The target is an Asp23/Gls24 family envelope stress response protein from Pseudonocardiaceae: MTARQDLTREILAALSKVDGLRPSTPSTVSAASWVPWDWDSLAVEIGEDLVRVQVVATKLPLPALLGKANAVIRPVLARTELATARLEIVVTDVDRTAFKRDSRHRSDA

The starting binder is a 115-residue nanobody: QLQLVESGGGLVQAGGSMRLSCAASRNTALDVFGWHRQAPGKQRELVAKIYDGDTFYADSVKGRFTISRDNTKNTVYLQMNSLKVEDTAVYYCAAVDFEGNDQYWGQGTQVTVSS

This is the structural model for those sequences.
């Protein structure tokens, strides 16, 4: 397993801790669900001096969610040779569920 | 605007030593410091980084270069020993602020190692 594959997996693991963001997956991947392996890795691009992570927002507001994403992803990069690389978190879509009533005020059981 | 100010570069004979300094112009909490270098005709490369005491060195400088940080001064240093002609480059200080997701670069300082 390569160092880039390890870093990609660590970034995805960190992103999974951010409630309201998920990796952006191409729609063709959904239609081809029988095709094997980690399609979420396509959301992470690791370049020489740039890490780009494509996400879908399922909650608002975006500045708060992106702040959380920075806070969990930057330490992952900081332990590698990409510690000073640029990090771009690109919101490719906002899921309809993000426009529902503020979930922090939700009264559930 | 936050600026990184490098100092300490210059001319040194092979086998010699040199210490570079990089200070942030504001009292802002920076999370990561790194030193990069760019030799003529080559791509910029990471030489060393420091994050919360955790360090990284490029293979070409391991055992010869040491990065350190003075948290009280928001200053980072690069101690360069046993210098070789191939260490000749412009050295750039870089820093990352996690909260703002901001990356900063210094103007660069020339290090020239003569034989």
């Amino acid at each position: 397993m390569t160092a880039r594959q390890d870093l990609t997996r660590e970034i995805l693991a960190a992103l999974s801790k951010v409630d309201g963001l998920r990796p952006s997956t191409p729609s063709t991947v959904s239609a081809a669900s029988w095709v094997p392996w980690d399609w979420d890795s396509l959301a992470v691009e690791i370049g020489e001096d740039l890490v780009r992570v494509q996400v879908v927002a399922t909650k608002l507001p975006l500045p708060a969610l992106l702040g959380k994403a920075n806070a969990v992803i930057r330490p992952v990069l900081a332990r590698t040779e990409l510690a000073t690389a640029r990090l771009e978190i690109v919101v490719t879509d906002v899921d309809r569920t993000a426009f529902k009533r503020d979930s922090r005020h939700r009264s559930d059981a | 605007q936050l600026q990184l100010v490098e100092s300490g570069g210059g001319l040194v004979q092979a086998g010699g030593s040199m210490r570079l300094s990089c200070a942030a112009s504001r009292n802002t909490a920076l999370d990561v410091f790194g030193w990069h270098r760019q030799a003529p005709g080559k791509q910029r490369e990471l030489v060393a980084k420091i994050y919360d005491g955790d360090t990284f060195y490029a293979d070409s400088v391991k055992g010869r270069f040491t990065i350190s940080r003075d948290n009280t001064k928001n200053t980072v240093y690069l101690q360069m020993n046993s210098l070789k002609v191939e260490d000749t480059a412009v050295y750039y200080c870089a820093a990352v602020d996690f909260e703002g997701n901001d990356q900063y670069w210094g103007q660069g300082t020339q290090v020239t190692v003569s034989s």

Numbering runs sequentially along each chain, without an antibody scheme. Every complex here is modelled, and every binding outcome is a prediction rather than a measurement.

The site comprises target helix residues N70, R74, P75, A78 and R79, loop residues D49, T80, E81, A83, T84 and A85, and strand residues R86 and L87. The binder's CDR2 meets the stretch from A78 to A83, while CDR3 reaches from the helix to T84 and L87. Each candidate is built from, and compared with, the current lead, initially the starting binder.

The short version for A94Q+F98N+Q103I: predicted binding is far worse. In the lead's CDR3, A94 rests against target T84, Q103 hydrogen-bonds to that residue's backbone, and F98 covers target R74, P75 and A78. Losing the ring and the hydrogen bond while crowding T84 could all hurt, but the candidate has no reliable pose to inspect.

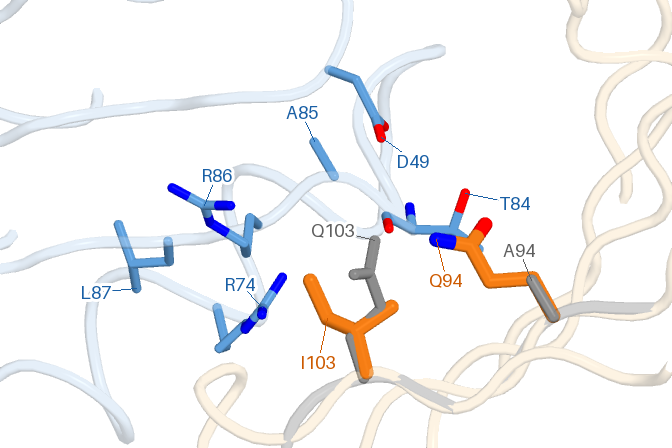
Q103I and A94Q overlaid on the lead's pose near target T84 and R86, with old side chains gray, new ones orange and target residues blue. Dashes in these pictures mark polar contacts in a single prediction; some don't hold up in repeat predictions, and the text doesn't count them.

My read on D54S+V96I: a large loss in predicted affinity. Binder D54 only grazes target R79, whereas V96 sits against target R74 and T84. Isoleucine's extra carbon may not fit there, though serine also removes a charge near R79, and no dependable complex emerges.

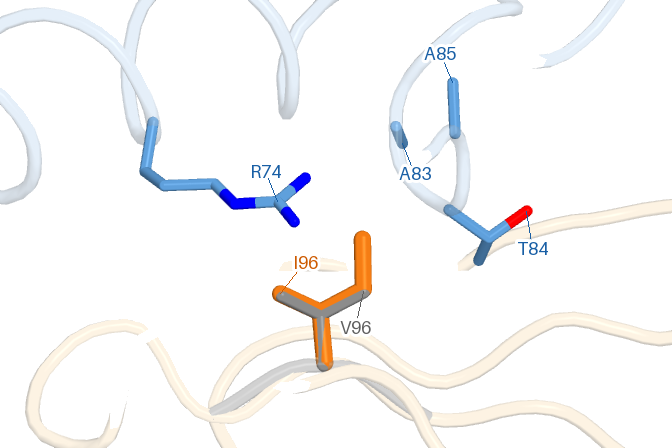
V96I placed on the lead's pose, beside target R74, A83 and T84.

Per the modelling, Y51R+N101V appears to compromise binding severely, leaving the pose uncertain. Binder Y51 lies against target A78 and R79, where arginine would bring like charges together. Binder N101 hydrogen-bonds to target R74 and the L87 backbone, which valine's side chain cannot do. Either change could explain the loss.

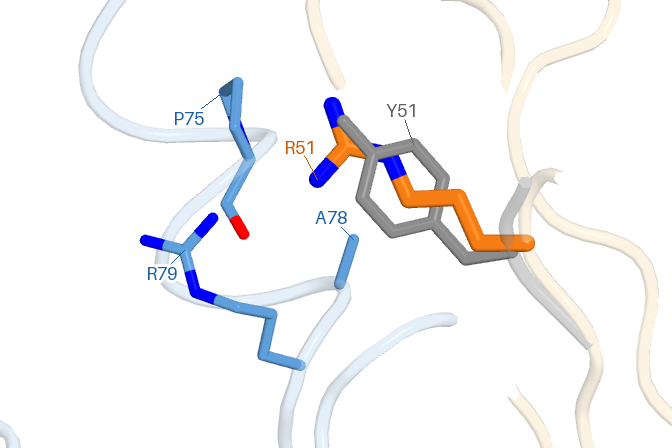
Y51R superimposed on the lead's pose, with target P75, A78 and R79.

Our model suggests that D54E+D102A+Q103R enhances recognition of the target. In CDR3, R103 keeps glutamine's hydrogen bond to the target T84 backbone, adds a salt bridge to target D49, and leans on target R86 despite their like charges. In CDR2, the longer E54 forms a salt bridge with target R79. Binder position 102 makes no lasting contact before or after. The new charge pairs plausibly supply the gain, and all three edits enter the current lead.

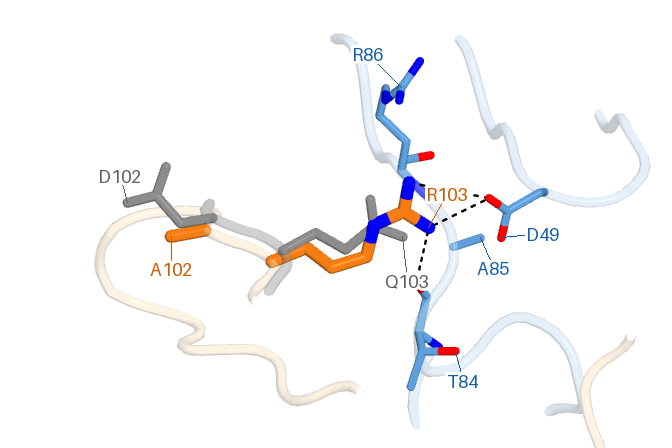
Q103R and D102A, with target D49, T84 and R86.

The A29I+D52E+F56L variant is predicted to bind more tightly than the current lead. In CDR2, F56 touches target E81, while L56 touches both T80 and E81, so leucine may fit this loop better than a flat ring. Binder positions 29 and 52 have no steady contact in either form, although indirect effects remain possible. All three edits carry forward.

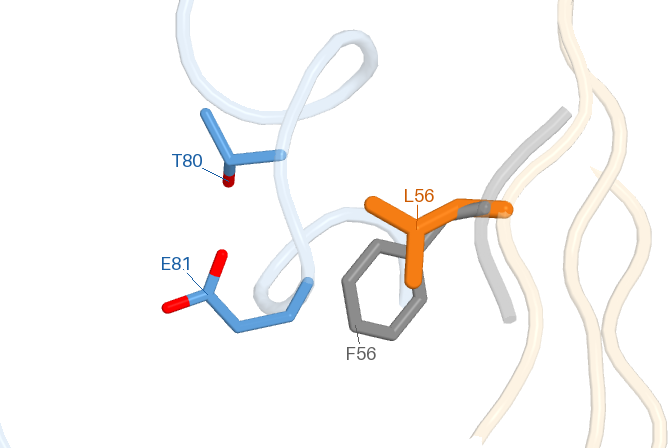
F56L beside target T80 and E81.

What Y51L+V96L+N101G does, basically, is sharply reduce predicted binding. It removes the binder's ring from target A78 and R79, reshapes the side chain against target R74 and T84, and deletes the hydrogen-bonding amide at binder position 101. Without a trustworthy pose, each remains a suspect.

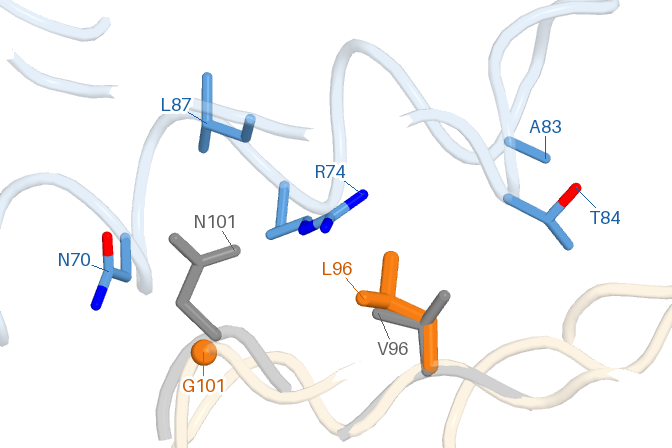
V96L and N101G overlaid on the lead's pose, near target N70, R74, T84 and L87.

In short, V32L+Y51G is expected to bind far worse. In the current lead, V32 of CDR1 nestles against target A78 and A83. Leucine may be too bulky there, while glycine gives up the tyrosine's packing on the target helix. The model cannot settle on a placement.

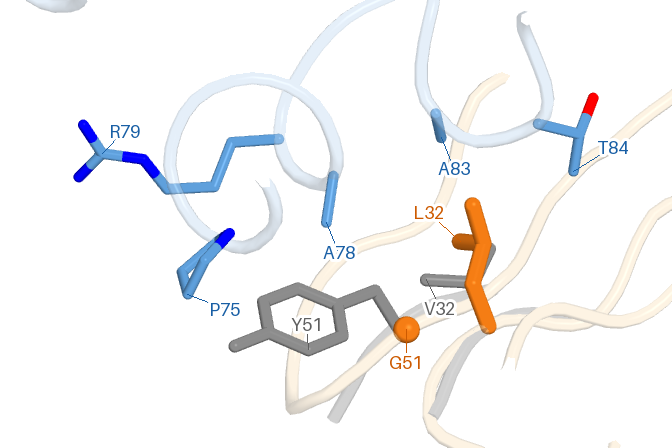
V32L and Y51G on the lead's pose, with target A78, R79 and A83.

Here's my read on G53E+R103Q: a steep drop in computed affinity. Binder Q103 keeps the hydrogen bond to the target T84 backbone but loses the salt bridge to target D49 and the contact with R86. Binder position 53 has no steady contact either way, which makes the missing arginine the likelier cause.

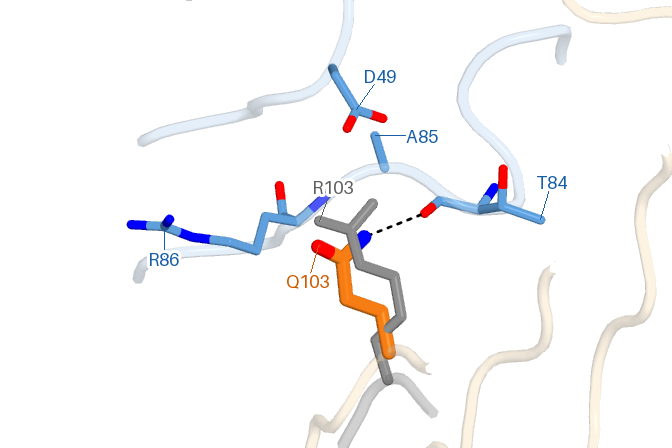
R103Q beside target D49, T84 and R86.

By the calculations, L56P+F98L appears to weaken binding greatly, and no clear pose results. Proline could distort CDR2 where L56 meets target T80 and E81. Leucine at binder position 98 stays hydrophobic but offers the target helix less surface than phenylalanine.

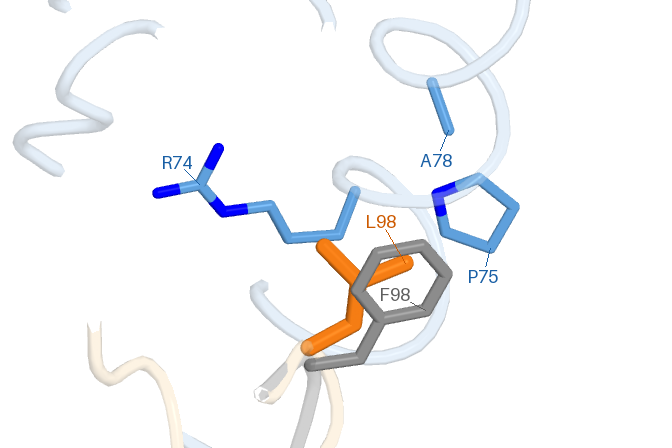
F98L laid over the lead's pose, against target R74, P75 and A78.

Our model suggests that I29A+E54D+R103Q hinders recognition. Binder Q103 again lacks the bridge to target D49, though it retains contacts with T84 and R86, and binder position 29 stays uninvolved. Binder D54 forms a salt bridge with target R79, which E54 only brushes in the current lead, so that pairing varies between models and does not require glutamate. These contacts may explain why the loss is milder than with G53E+R103Q.

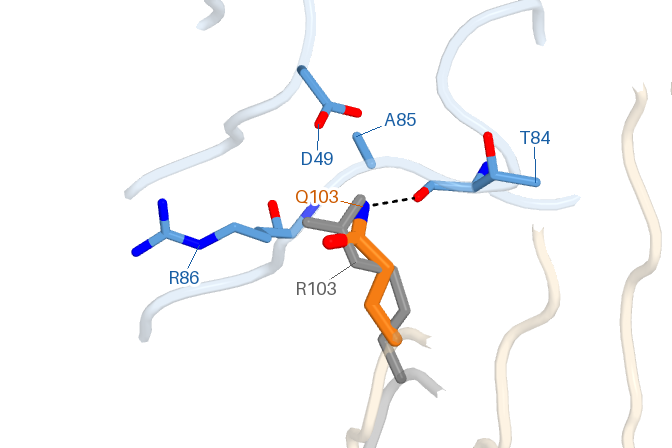
R103Q, with target D49, T84, A85 and R86.

The K49G+F98N+R103K variant is predicted to bind far less tightly than the current lead. K49, in the binder's CDR2, hydrogen-bonds to the target A78 backbone and touches A83. Glycine forfeits that side chain, asparagine removes the F98 ring, and lysine preserves R103's charge but not its shape. With the pose unresolved, lysine cannot be judged on its own.

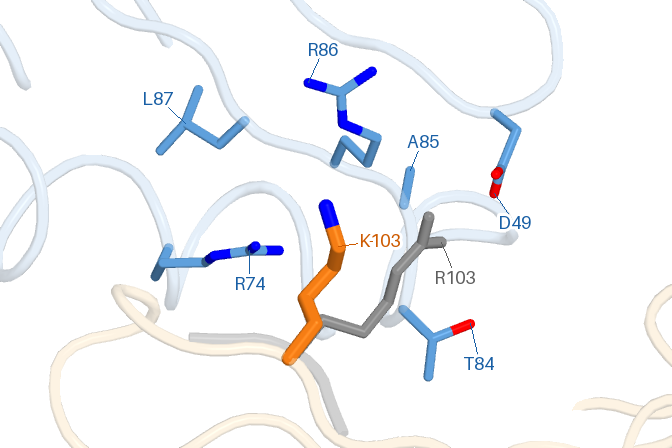
R103K set on the lead's pose, near target D49, T84 and R86.

What V32K+V96Q+F98M does is cut modelled binding drastically, with no convincing complex. The binder's two valines, packed against target A78 and A83 and against R74 and T84, become longer charged or polar residues that are probably costly to bury. Flexible methionine may also cover the target helix less well than a ring.

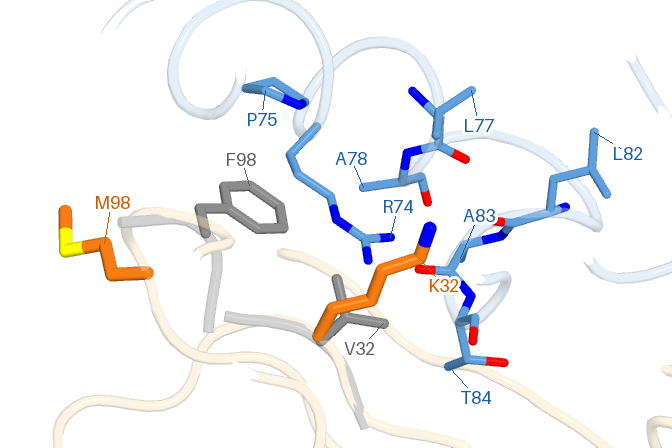
F98M and V32K overlaid on the lead's pose, among target R74, P75, A78 and A83.

The short version for V32Y+K49E+Y51F: much poorer predicted binding. A large ring replaces the binder's compact valine beside target A83, glutamate cannot donate lysine's hydrogen bond to the target A78 backbone, and binder position 51 loses its hydroxyl. Any of these might contribute, but the placement is too uncertain to tell.

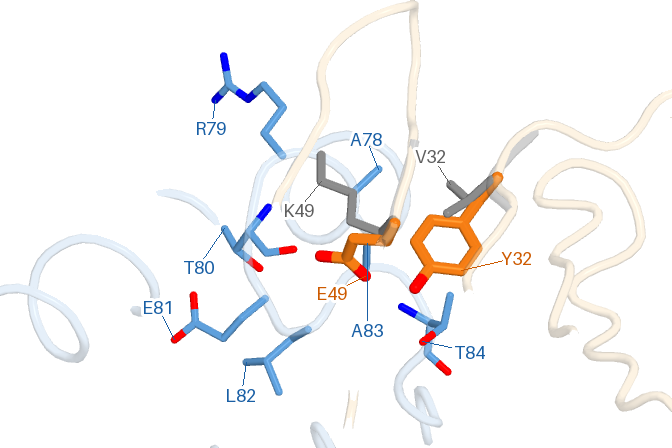
K49E and V32Y placed on the lead's pose, with target A78, E81 and A83.

My read on Y51F+N101Y: a major loss in expected affinity, again without a reliable pose. Phenylalanine keeps a ring for target A78 and R79, so the harsher change looks to be tyrosine, which may not fit where binder N101 bonds to target R74 and L87. Still, Y51F is never tested alone and cannot be assumed harmless.

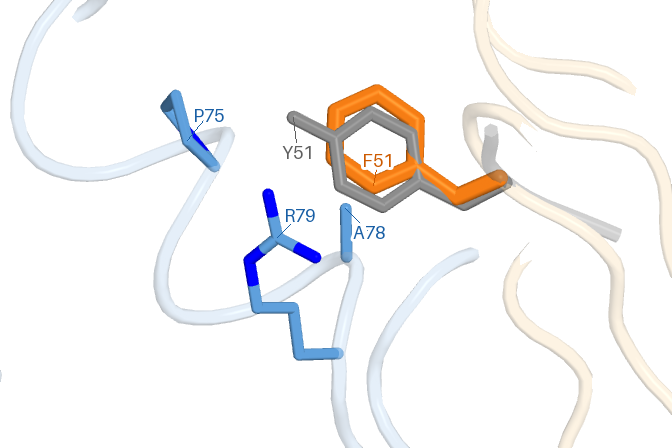
Y51F beside target P75, A78 and R79.

Per the modelling, E54Q+A94L+V96H appears to damage binding badly. Binder A94 and V96 both sit against target T84, and enlarging them together probably overfills that space. E54Q also removes a charge near target R79. No dependable structure is available to check either idea.

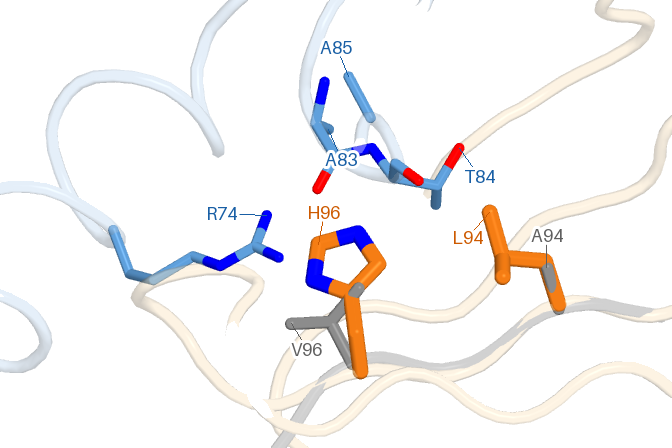
V96H and A94L superimposed on the lead's pose, around target R74 and T84.

Our model suggests that G53E+G100Y improves recognition, and both edits are kept. The contacts do not explain why: binder position 53 still has no steady partner, and Y100 in CDR3 only skims target N70, as glycine does. Because G53E is tolerated here, R103Q looks more responsible for the earlier G53E+R103Q loss.

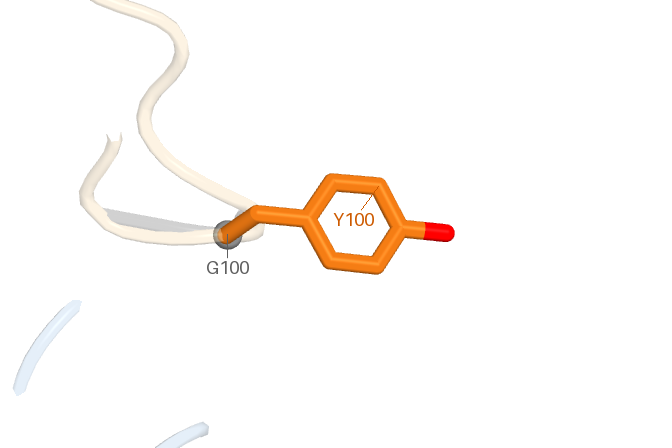
G100Y, with no target residue close enough to draw.

This candidate is the best overall and is predicted to bind far better than the start. It carries A29I+D52E+G53E+D54E+F56L+G100Y+D102A+Q103R, and its interface is modelled with confidence, including a salt bridge from binder E54 to target R79.

Its sequence is: QLQLVESGGGLVQAGGSMRLSCAASRNTILDVFGWHRQAPGKQRELVAKIYEEETLYADSVKGRFTISRDNTKNTVYLQMNSLKVEDTAVYYCAAVDFEYNARYWGQGTQVTVSS

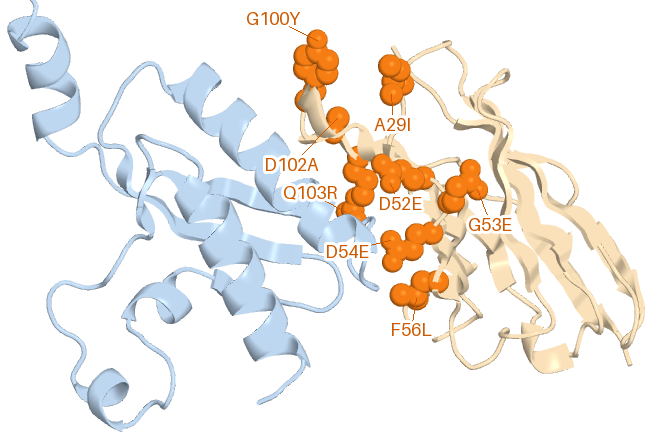
The whole final complex, with the target pale blue, the binder pale orange and side chains that differ from the start as orange spheres.

For this target, the predictions favor preserving the centre of the interface. That means compact nonpolar binder residues V32, A94 and V96 against target A83 and T84, and aromatic Y51 and F98 on the target helix. It also means hydrogen bonds from binder H36 to target T84, binder K49 to target A78, and binder N101 to target R74 and L87. Around that centre, they favor arginine at binder position 103 reaching target D49, an acidic residue at 54 near target R79, and leucine at 56 joining binder L46 against target E81.

Since the edits come in groups, these preferences are inferences. The predictions argue against adding bulk or polarity at the compact positions, removing the aromatic rings, replacing the hydrogen-bonding K49 or N101, or giving up the binder's salt bridge to target D49.